Q: The target is a DUF4326 domain-containing protein: MPGYPVRIQRKRTKGWKMPPNTIYVGRPSKWGNPYKTGDKACDARCYRKELEWYLDKNSVISKKHEQILAGLKKLKGKNLACWCPLDSPCHADILLEIANRG
The starting binder is a nanobody, numbered sequentially along its chain: QVQLVESGGGLVQAGDSLRVSCAGSGFTGSVRFMGWFRQAPGKEREFVASIHRRGDTDYADSVRGRFTISRDNAESMMYLQMNSLKPEDTAVYYCAALVDDDDDDDSLYGSTYWGQGTQVTVSS

Here is the predicted structure of the unmutated complex.
């Protein structure tokens, strides 16, 4: 979808298919959220802190910093899909925000 | 094999202090995050406090100002100092760690490990 991209809830129902211009960012993809605390807000907040940490060039000049920047570039302008309900906190919202920040 | 072992739990009175510890071993990569979570009977597990490898800390609102998380990287230890304890702090306290995956250069995330918990009971 042109314009601002959105979060998509992936579903298991028959006939459901991934919309065009959409990347799955849940587990086991490399964008999956490793935080599984049972508290979705905490899981998302922890994911944000970790992602922001890798984006801080002054913290570590590392291969992972550059890989994350390159990966975010590929997410820019794409809808991002995960299993989380749309009314729940989700790491995909964080990726959506950061990848499209500018 | 990664292992996290909590200790220091016990029975205390309201207003008391208690320090719980988490000993980590067997890490195969850098520890990016360590945190404390707790679960009271009949309730969902909730976030208590965390510390990231750069030293940034975070706290649940219910414990902010009373609890302090700290880490000793040389000993692979994490601590939670719990002051001004209340009966509502009664729970099993779990240590968690997020460890880098060292086998995949293009992976964003690591693996999360959990301890078995230590009981903290605060009587009035």
């Amino acid at each position: 979808m042109p314009g601002y991209p959105v979060r998509i809830q992936r579903k298991r129902t028959k006939g459901w298919k991934m919309p065009p211009n959409t990347i799955y960012v849940g587990r086991p993809s490399k964008w999956g959220n490793p935080y599984k605390t049972g508290d979705k807000a905490c899981d998302a907040r922890c994911y944000r802190k970790e992602l922001e940490w890798y984006l801080d060039k002054n913290s570590v000049i590392s291969k992972k910093h550059e890989q994350i920047l390159a990966g975010l570039k590929k997410l820019k302008g794409k809808n991002l899909a995960c299993w989380c309900p749309l009314d729940s906190p989700c790491h995909a919202d964080i990726l959506l925000e950061i990848a499209n920040r500018g | 094999q990664v292992q996290l072992v909590e200790s220091g739990g016990g029975l205390v009175q309201a207003g008391d202090s208690l320090r719980v510890s988490c000993a980590g071993s067997g890490f195969t990569g850098s520890v990016r995050f360590m945190g404390w979570f707790r679960q009271a009977p009949g309730k969902e597990r909730e976030f208590v406090a965390s510390i990231h490898r750069r030293g940034d800390t975070d706290y649940a609102d219910s414990v902010r100002g009373r609890f302090t998380i700290s880490r000793d990287n040389a000993e692979s230890m994490m601590y939670l100092q719990m002051n001004s304890l209340k009966p509502e702090d009664t729970a099993v306290y779990y240590c968690a760690a997020l460890v880098d995956d060292d086998d995949d250069d293009d992976s964003l995330y690591g693996s999360t490990y959990w301890g078995q918990g230590t009981q903290v009971t605060v009587s009035s």

A: Every structure and every effect on binding described here is computed, not measured.

Q: What does Y109G, in the binder's CDR3, do?

A: Predicted affinity is about the same, so the starting design remains the reference. Tyr109 hydrogen-bonds to the backbone of target Pro28 and rests against Gly32 and Pro34, whereas glycine only grazes Pro34. The tyrosine's contacts therefore seem dispensable.

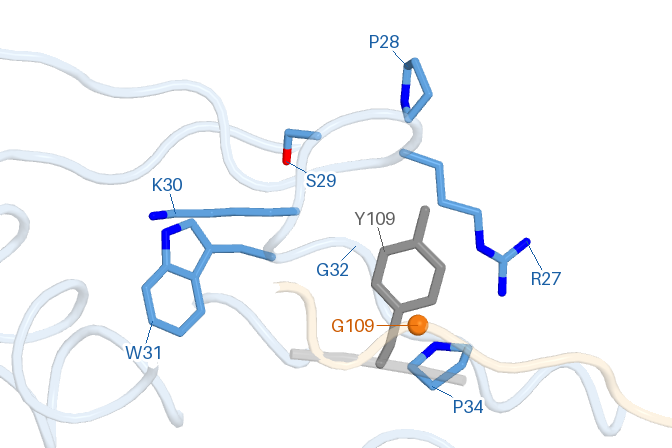
Y109G near target Pro28, Gly32 and Pro34, with the old side chain gray, the new one orange and the target's residues blue. Here and below, any dashes link polar atoms that lie close in one sampled model; some don't hold up in repeat predictions, and the text doesn't count them.

Q: And D58E, in CDR2?

A: Predicted affinity is lower, and Asp58 stays. It forms a salt bridge with target Arg45 and lies against Lys49. Glutamate keeps the charge but is longer, which may spoil the fit. That is uncertain, because this variant cannot be placed reliably on the target.

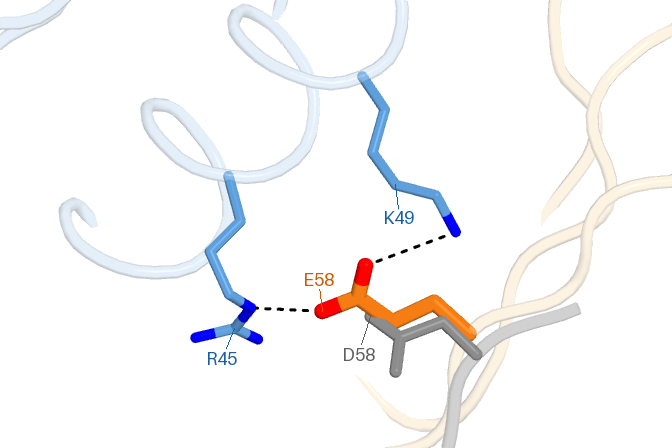
D58E beside target Arg45 and Lys49.

Q: What about R32G with Y109F?

A: The pair leaves predicted affinity essentially unchanged and is not kept. In CDR1, glycine gives up Arg32's salt bridge to target Glu50 and hydrogen bond to Tyr54, but also removes a positive charge near Lys64. Phe109 loses the hydrogen bond to target Pro28 and settles against Pro34, Tyr47, Glu50, Leu51 and Tyr54. Gains and losses may cancel.

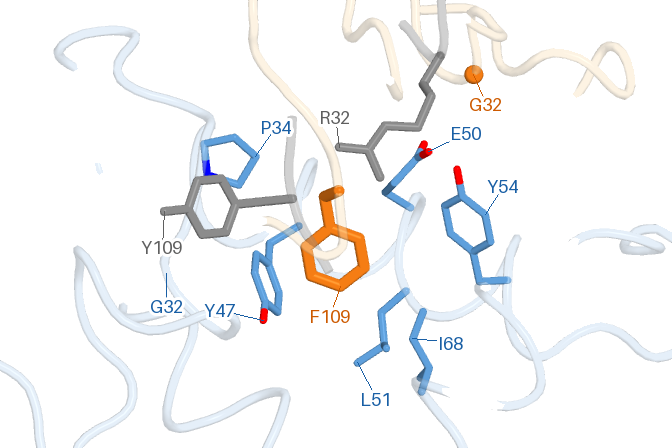
R32G and Y109F among target Pro34, Tyr47, Glu50, Leu51 and Tyr54.

Q: How do L108F and Y109E fare together?

A: They give higher predicted affinity and become the reference. Phe108 keeps leucine's backbone hydrogen bond with target Lys30 and its contacts with Tyr47 and Ile68, while trading Trp31 for Leu51 and Tyr54. Glu109 only brushes target Pro28 and Pro34, which tyrosine contacts firmly. An aromatic ring plausibly suits the hydrophobic patch, but this step cannot separate the two changes.

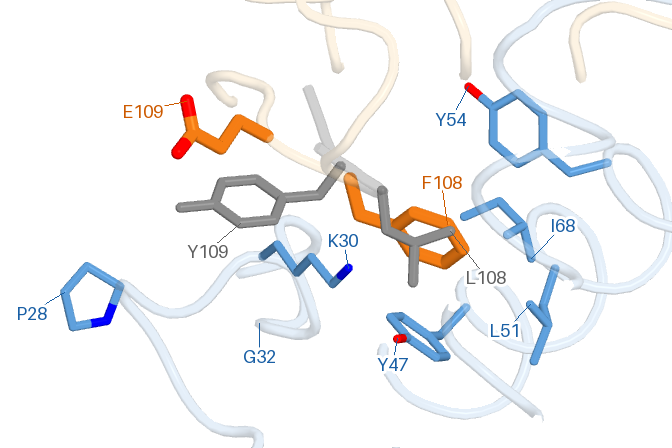
L108F and Y109E with target Pro28, Lys30, Tyr47, Leu51, Tyr54 and Ile68.

Q: What happens with H52F and D105Y?

A: Predicted affinity hardly moves, and the reference stands. In CDR2, Phe52 meets target Cys46 and Lys49, as histidine does. In CDR3, Tyr105 makes a backbone hydrogen bond to target Lys64, which aspartate scarcely reaches. Meanwhile, binder Arg53 loses its contacts with target Glu50 and Trp53, perhaps offsetting any gain.

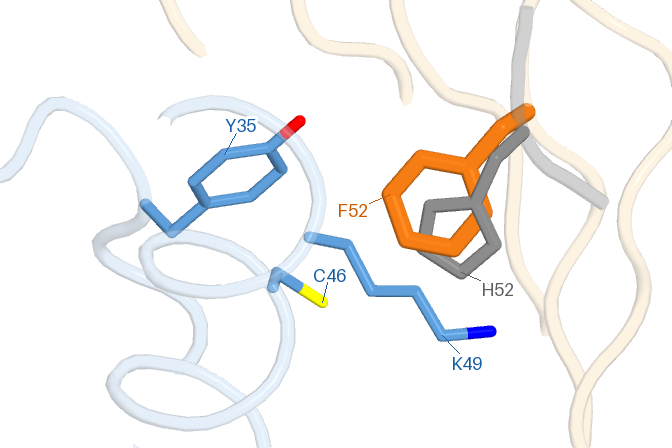
H52F beside target Tyr35, Cys46 and Lys49.

Q: And R53V with S107Q?

A: There is no clear shift in predicted affinity, so neither is adopted. Val53 still touches target Trp53 but cannot form arginine's salt bridge to Glu50. Gln107 sits more loosely against target Lys30 than serine does, and binder Asp106 and Phe108 lose their polar bonds to that lysine. The contacts do not explain why these losses cost so little.

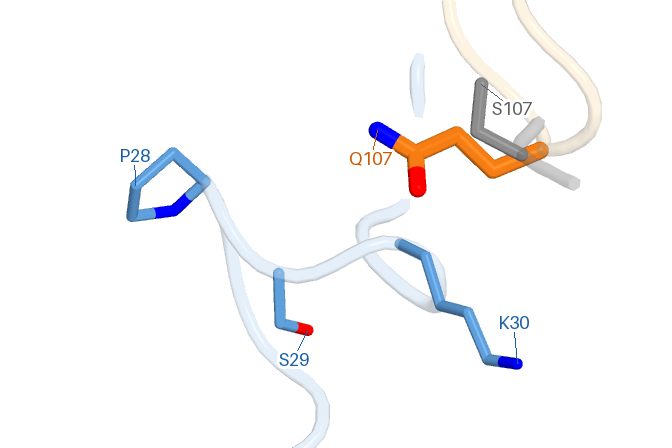
S107Q near target Pro28, Ser29 and Lys30.

Q: What does T112F do in CDR3?

A: Predicted affinity is higher, and Phe112 joins the reference. Threonine hydrogen-bonds to the backbone of target Pro34, while phenylalanine lies along Tyr35, Lys36 and Thr37. Covering this loop with a broad nonpolar ring appears to be worth more than the hydrogen bond.

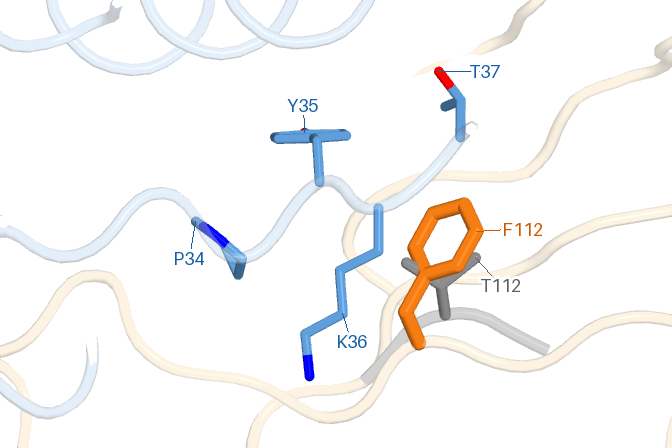
T112F along target Pro34, Tyr35, Lys36 and Thr37.

Q: How about R53Y and R54K?

A: Predicted affinity stays level, and both arginines remain. Old and new side chains alike lean on target Trp53, which suggests that this contact does not specifically need arginine.

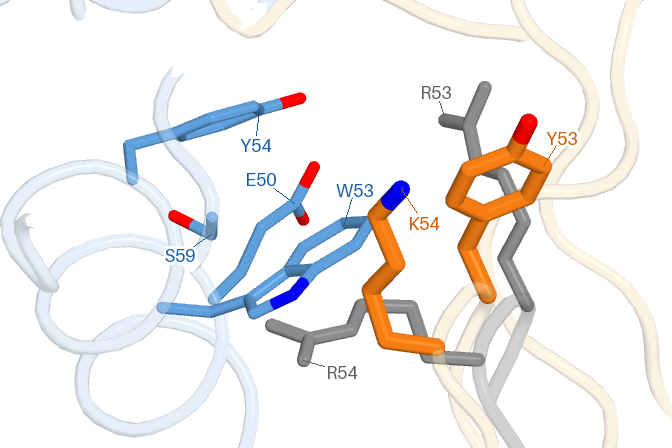
R53Y and R54K near target Glu50, Trp53, Tyr54 and Ser59.

Q: And R54S with E109G?

A: This variant roughly matches the reference in predicted affinity and is set aside. Serine preserves Arg54's contact with target Trp53. Glycine gives up only Glu109's glancing contacts around target Pro28 and Pro34, so there is apparently little to lose.

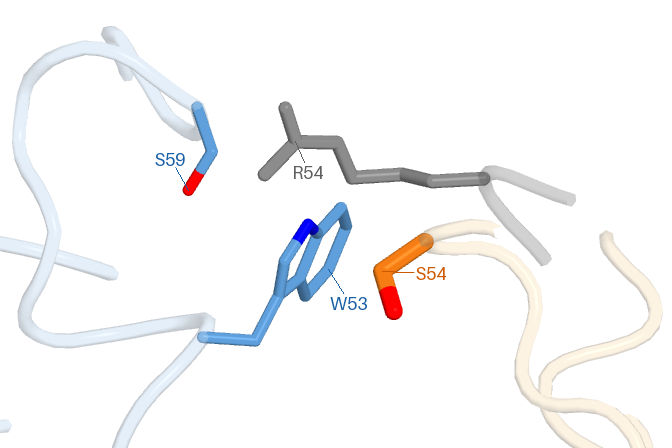
R54S beside target Trp53 and Ser59.

Q: What comes of R54Q and L98Q?

A: Lower predicted affinity, so the reference holds. Gln54 still meets target Trp53, and Gln98 takes leucine's place against target Pro34 and Tyr35. Elsewhere, binder Phe112 loses target Lys36, and binder Asp100 approaches the like-charged target Glu50. Since position 54 tolerates lysine and serine, a polar amide on the nonpolar surface at 98 is the likelier cause, though it is not tested alone.

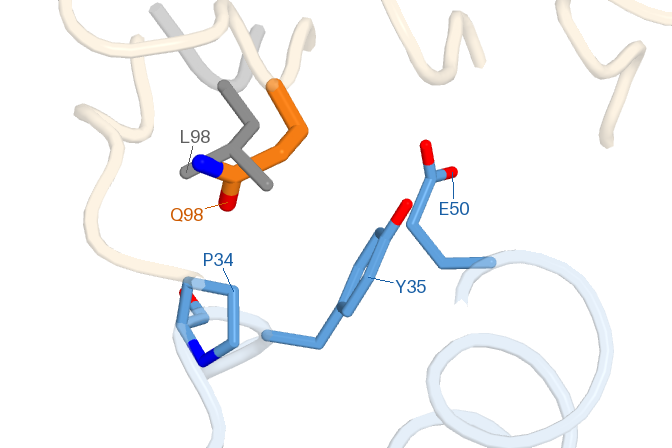
L98Q with target Pro34, Tyr35 and Glu50.

Q: What about F112S?

A: Predicted affinity is lower, and Phe112 is retained. Serine makes no lasting contact where the ring covers target Tyr35, Lys36 and Thr37. Together with the threonine result, this suggests that small polar side chains leave useful surface uncovered.

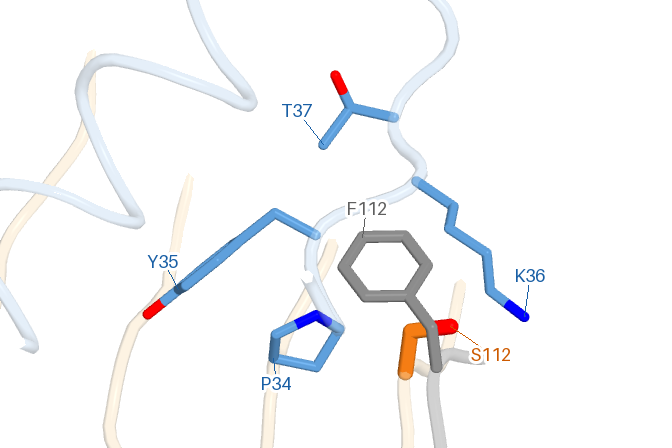
F112S beside target Pro34, Tyr35, Lys36 and Thr37.

Q: What do H52F and D105Y do on the present reference?

A: This time predicted affinity is higher, and both are carried forward. Here His52 only skims target Cys46 and Lys49, while Phe52 sits firmly against them. Likewise, Tyr105 rests on target Lys63, which Asp105 hardly reaches. The binder differs from the earlier attempt only by Phe112, so the pair's value seems to depend on its background.

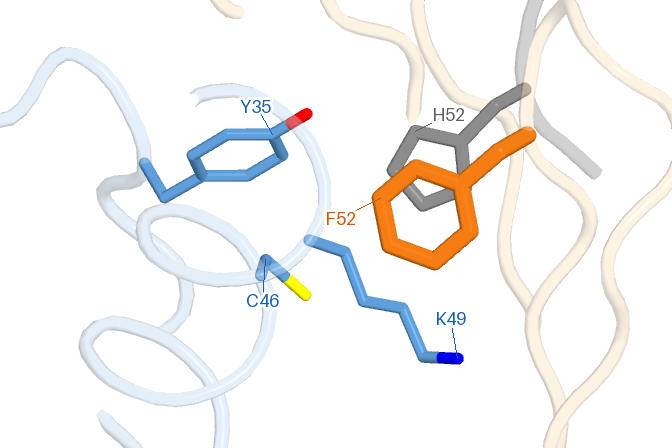
H52F with target Tyr35, Cys46 and Lys49.

Q: And D56E, in CDR2?

A: It makes no real difference to predicted affinity, and Asp56 stays. Either acid forms a salt bridge with target Lys49, whose flexible side chain can probably accommodate both lengths.

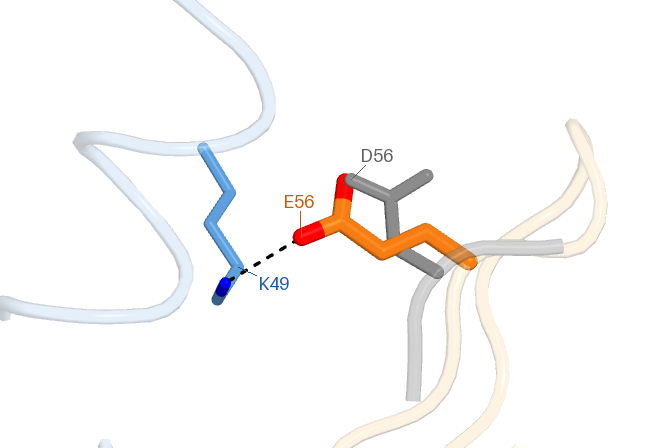
D56E beside target Lys49.

Q: How do F52S and F108L fare?

A: They lower predicted affinity and are discarded. Ser52 loses the ring's hold on target Cys46 and Lys49. Leu108 keeps the backbone bond to target Lys30 and most of the hydrophobic contacts, exchanging Leu51 for Trp31. The loss at 52 looks more serious, although the changes come together.

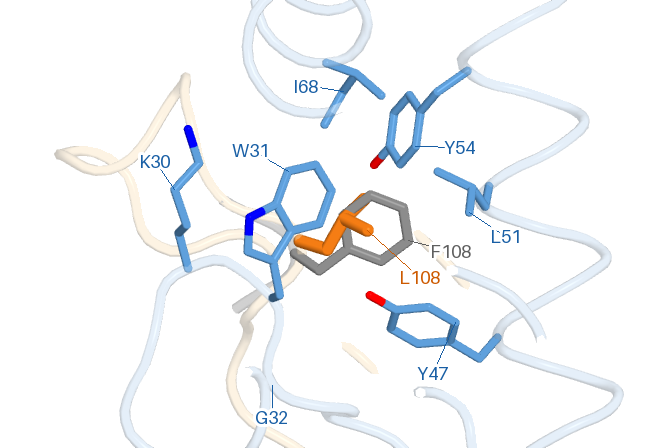
F108L among target Lys30, Trp31, Tyr47, Leu51, Tyr54 and Ile68.

Q: What about F52Y with S107H?

A: Predicted affinity comes out lower, leaving the reference as it is. Tyr52 keeps target Lys49 but loses Cys46. His107 keeps serine's backbone hydrogen bond to target Lys64 but no longer lies against Lys30. The added hydroxyl, the bulkier histidine or both could be responsible.

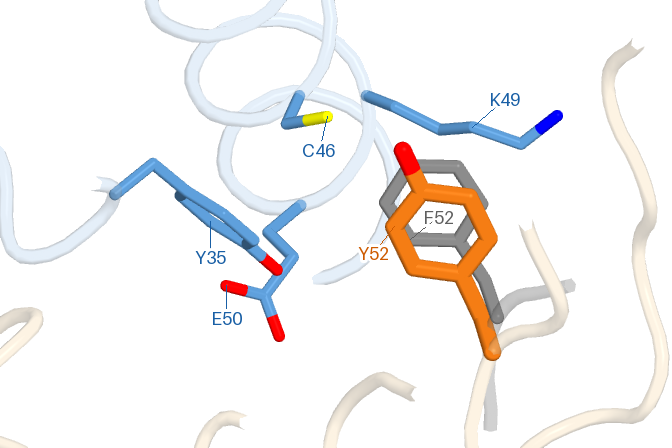
F52Y near target Tyr35, Cys46, Lys49 and Glu50.

Q: And Y105D with F108L?

A: Predicted affinity is much the same, and the reference is kept. Asp105 gives up tyrosine's contact with target Lys63, while Leu108 reaches the same residues as phenylalanine. Tolerance of this pair points to position 52 as the main source of both the gain with H52F and the loss with F52S. It also casts doubt on any need for a ring at 108.

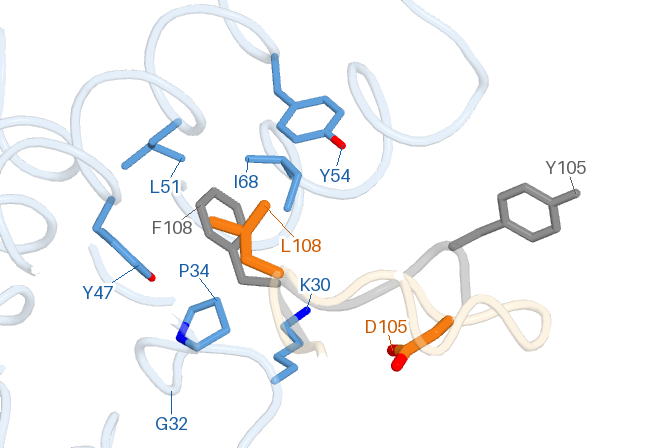
Y105D and F108L, with target Lys30, Tyr47, Leu51, Tyr54 and Ile68.

Q: What do R32A and F108R do?

A: The result is lower predicted affinity, and neither is kept. Ala32 loses the salt bridge to target Glu50. Arg108 pairs with that glutamate instead, abandoning target Tyr47, Leu51, Tyr54 and Ile68, along with the backbone bond to Lys30. A charge probably suits this patch poorly. Arg32's earlier removal is tolerated, though its loss could contribute here.

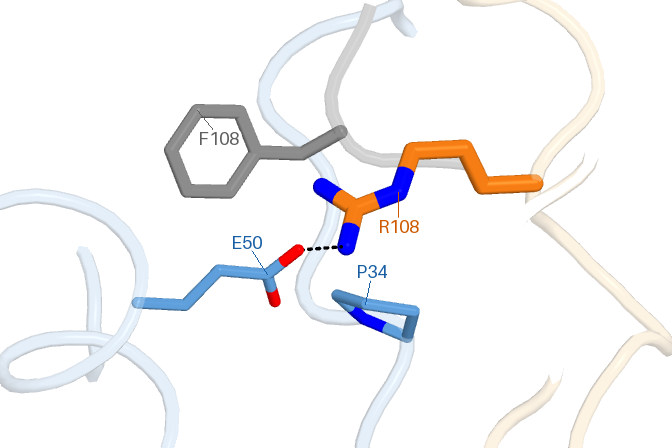
F108R near target Pro34 and Glu50, with the old binder laid onto the new pose.

Q: How about F33W with F108M?

A: Predicted affinity is higher, making this the reference. In CDR1, Trp33 keeps phenylalanine's contacts with target Tyr35 and Cys46 and extends to Thr37. Met108 retains target Lys30, Tyr47, Leu51 and Tyr54, swapping Ile68 for Trp31. Binder Tyr105 also gains target Ile61, and binder Glu109 settles against target Ser29 and Lys30. The larger ring, the flexible methionine or both may improve the fit.

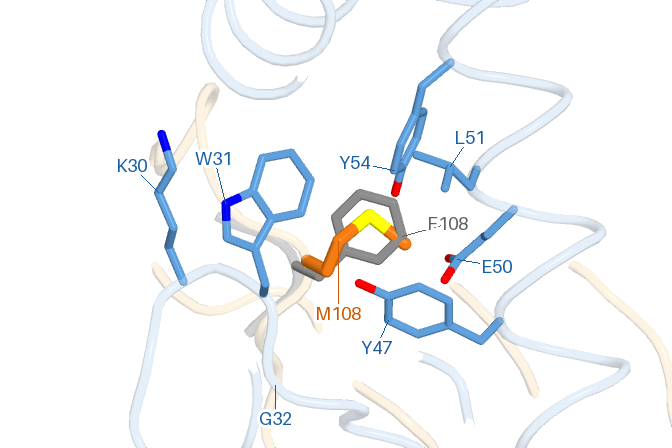
F108M among target Lys30, Trp31, Tyr47, Leu51 and Tyr54.

Q: Which design is best overall?

A: The one from that step, carrying F33W, H52F, D105Y, L108M, Y109E and T112F. Its predicted affinity is far higher than the starting design's, and its interface is modelled with confidence. Its sequence is: QVQLVESGGGLVQAGDSLRVSCAGSGFTGSVRWMGWFRQAPGKEREFVASIFRRGDTDYADSVRGRFTISRDNAESMMYLQMNSLKPEDTAVYYCAALVDDDDDYDSMEGSFYWGQGTQVTVSS

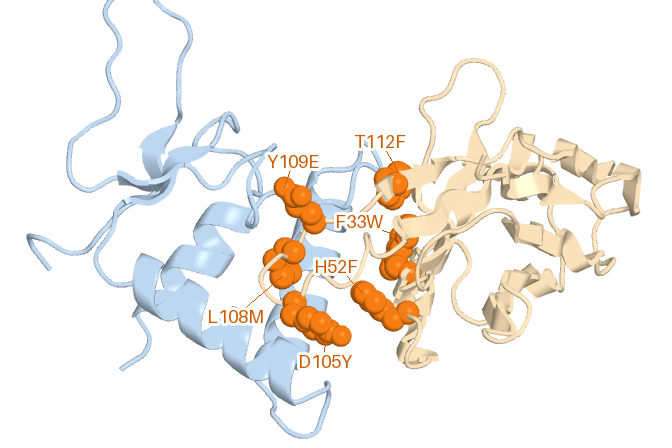
The final complex, with the target pale blue, the binder pale orange and side chains that differ from the start as orange spheres.

Q: What does this target want from a binder?

A: The predictions favor broad hydrophobic contact. The clearest case is binder Phe112, lying along target Tyr35 to Thr37. Paired changes support Phe52 against target Cys46 and Lys49, and Leu98 against target Pro34 and Tyr35. They also support methionine, phenylalanine or leucine at 108, seated by target Tyr47 and Tyr54 with a backbone bond to Lys30. The best design pairs Met108 with Trp33, but their separate contributions are unknown.

Among charged positions, the predictions favor aspartate at 58, facing target Arg45, and accept either acid at 56, facing target Lys49. Binder positions 53, 54 and 109 appear permissive. The changes to avoid are small polar residues at 112 and glutamate at 58 and, less certainly, serine or tyrosine at 52, glutamine at 98, histidine at 107 and arginine at 108.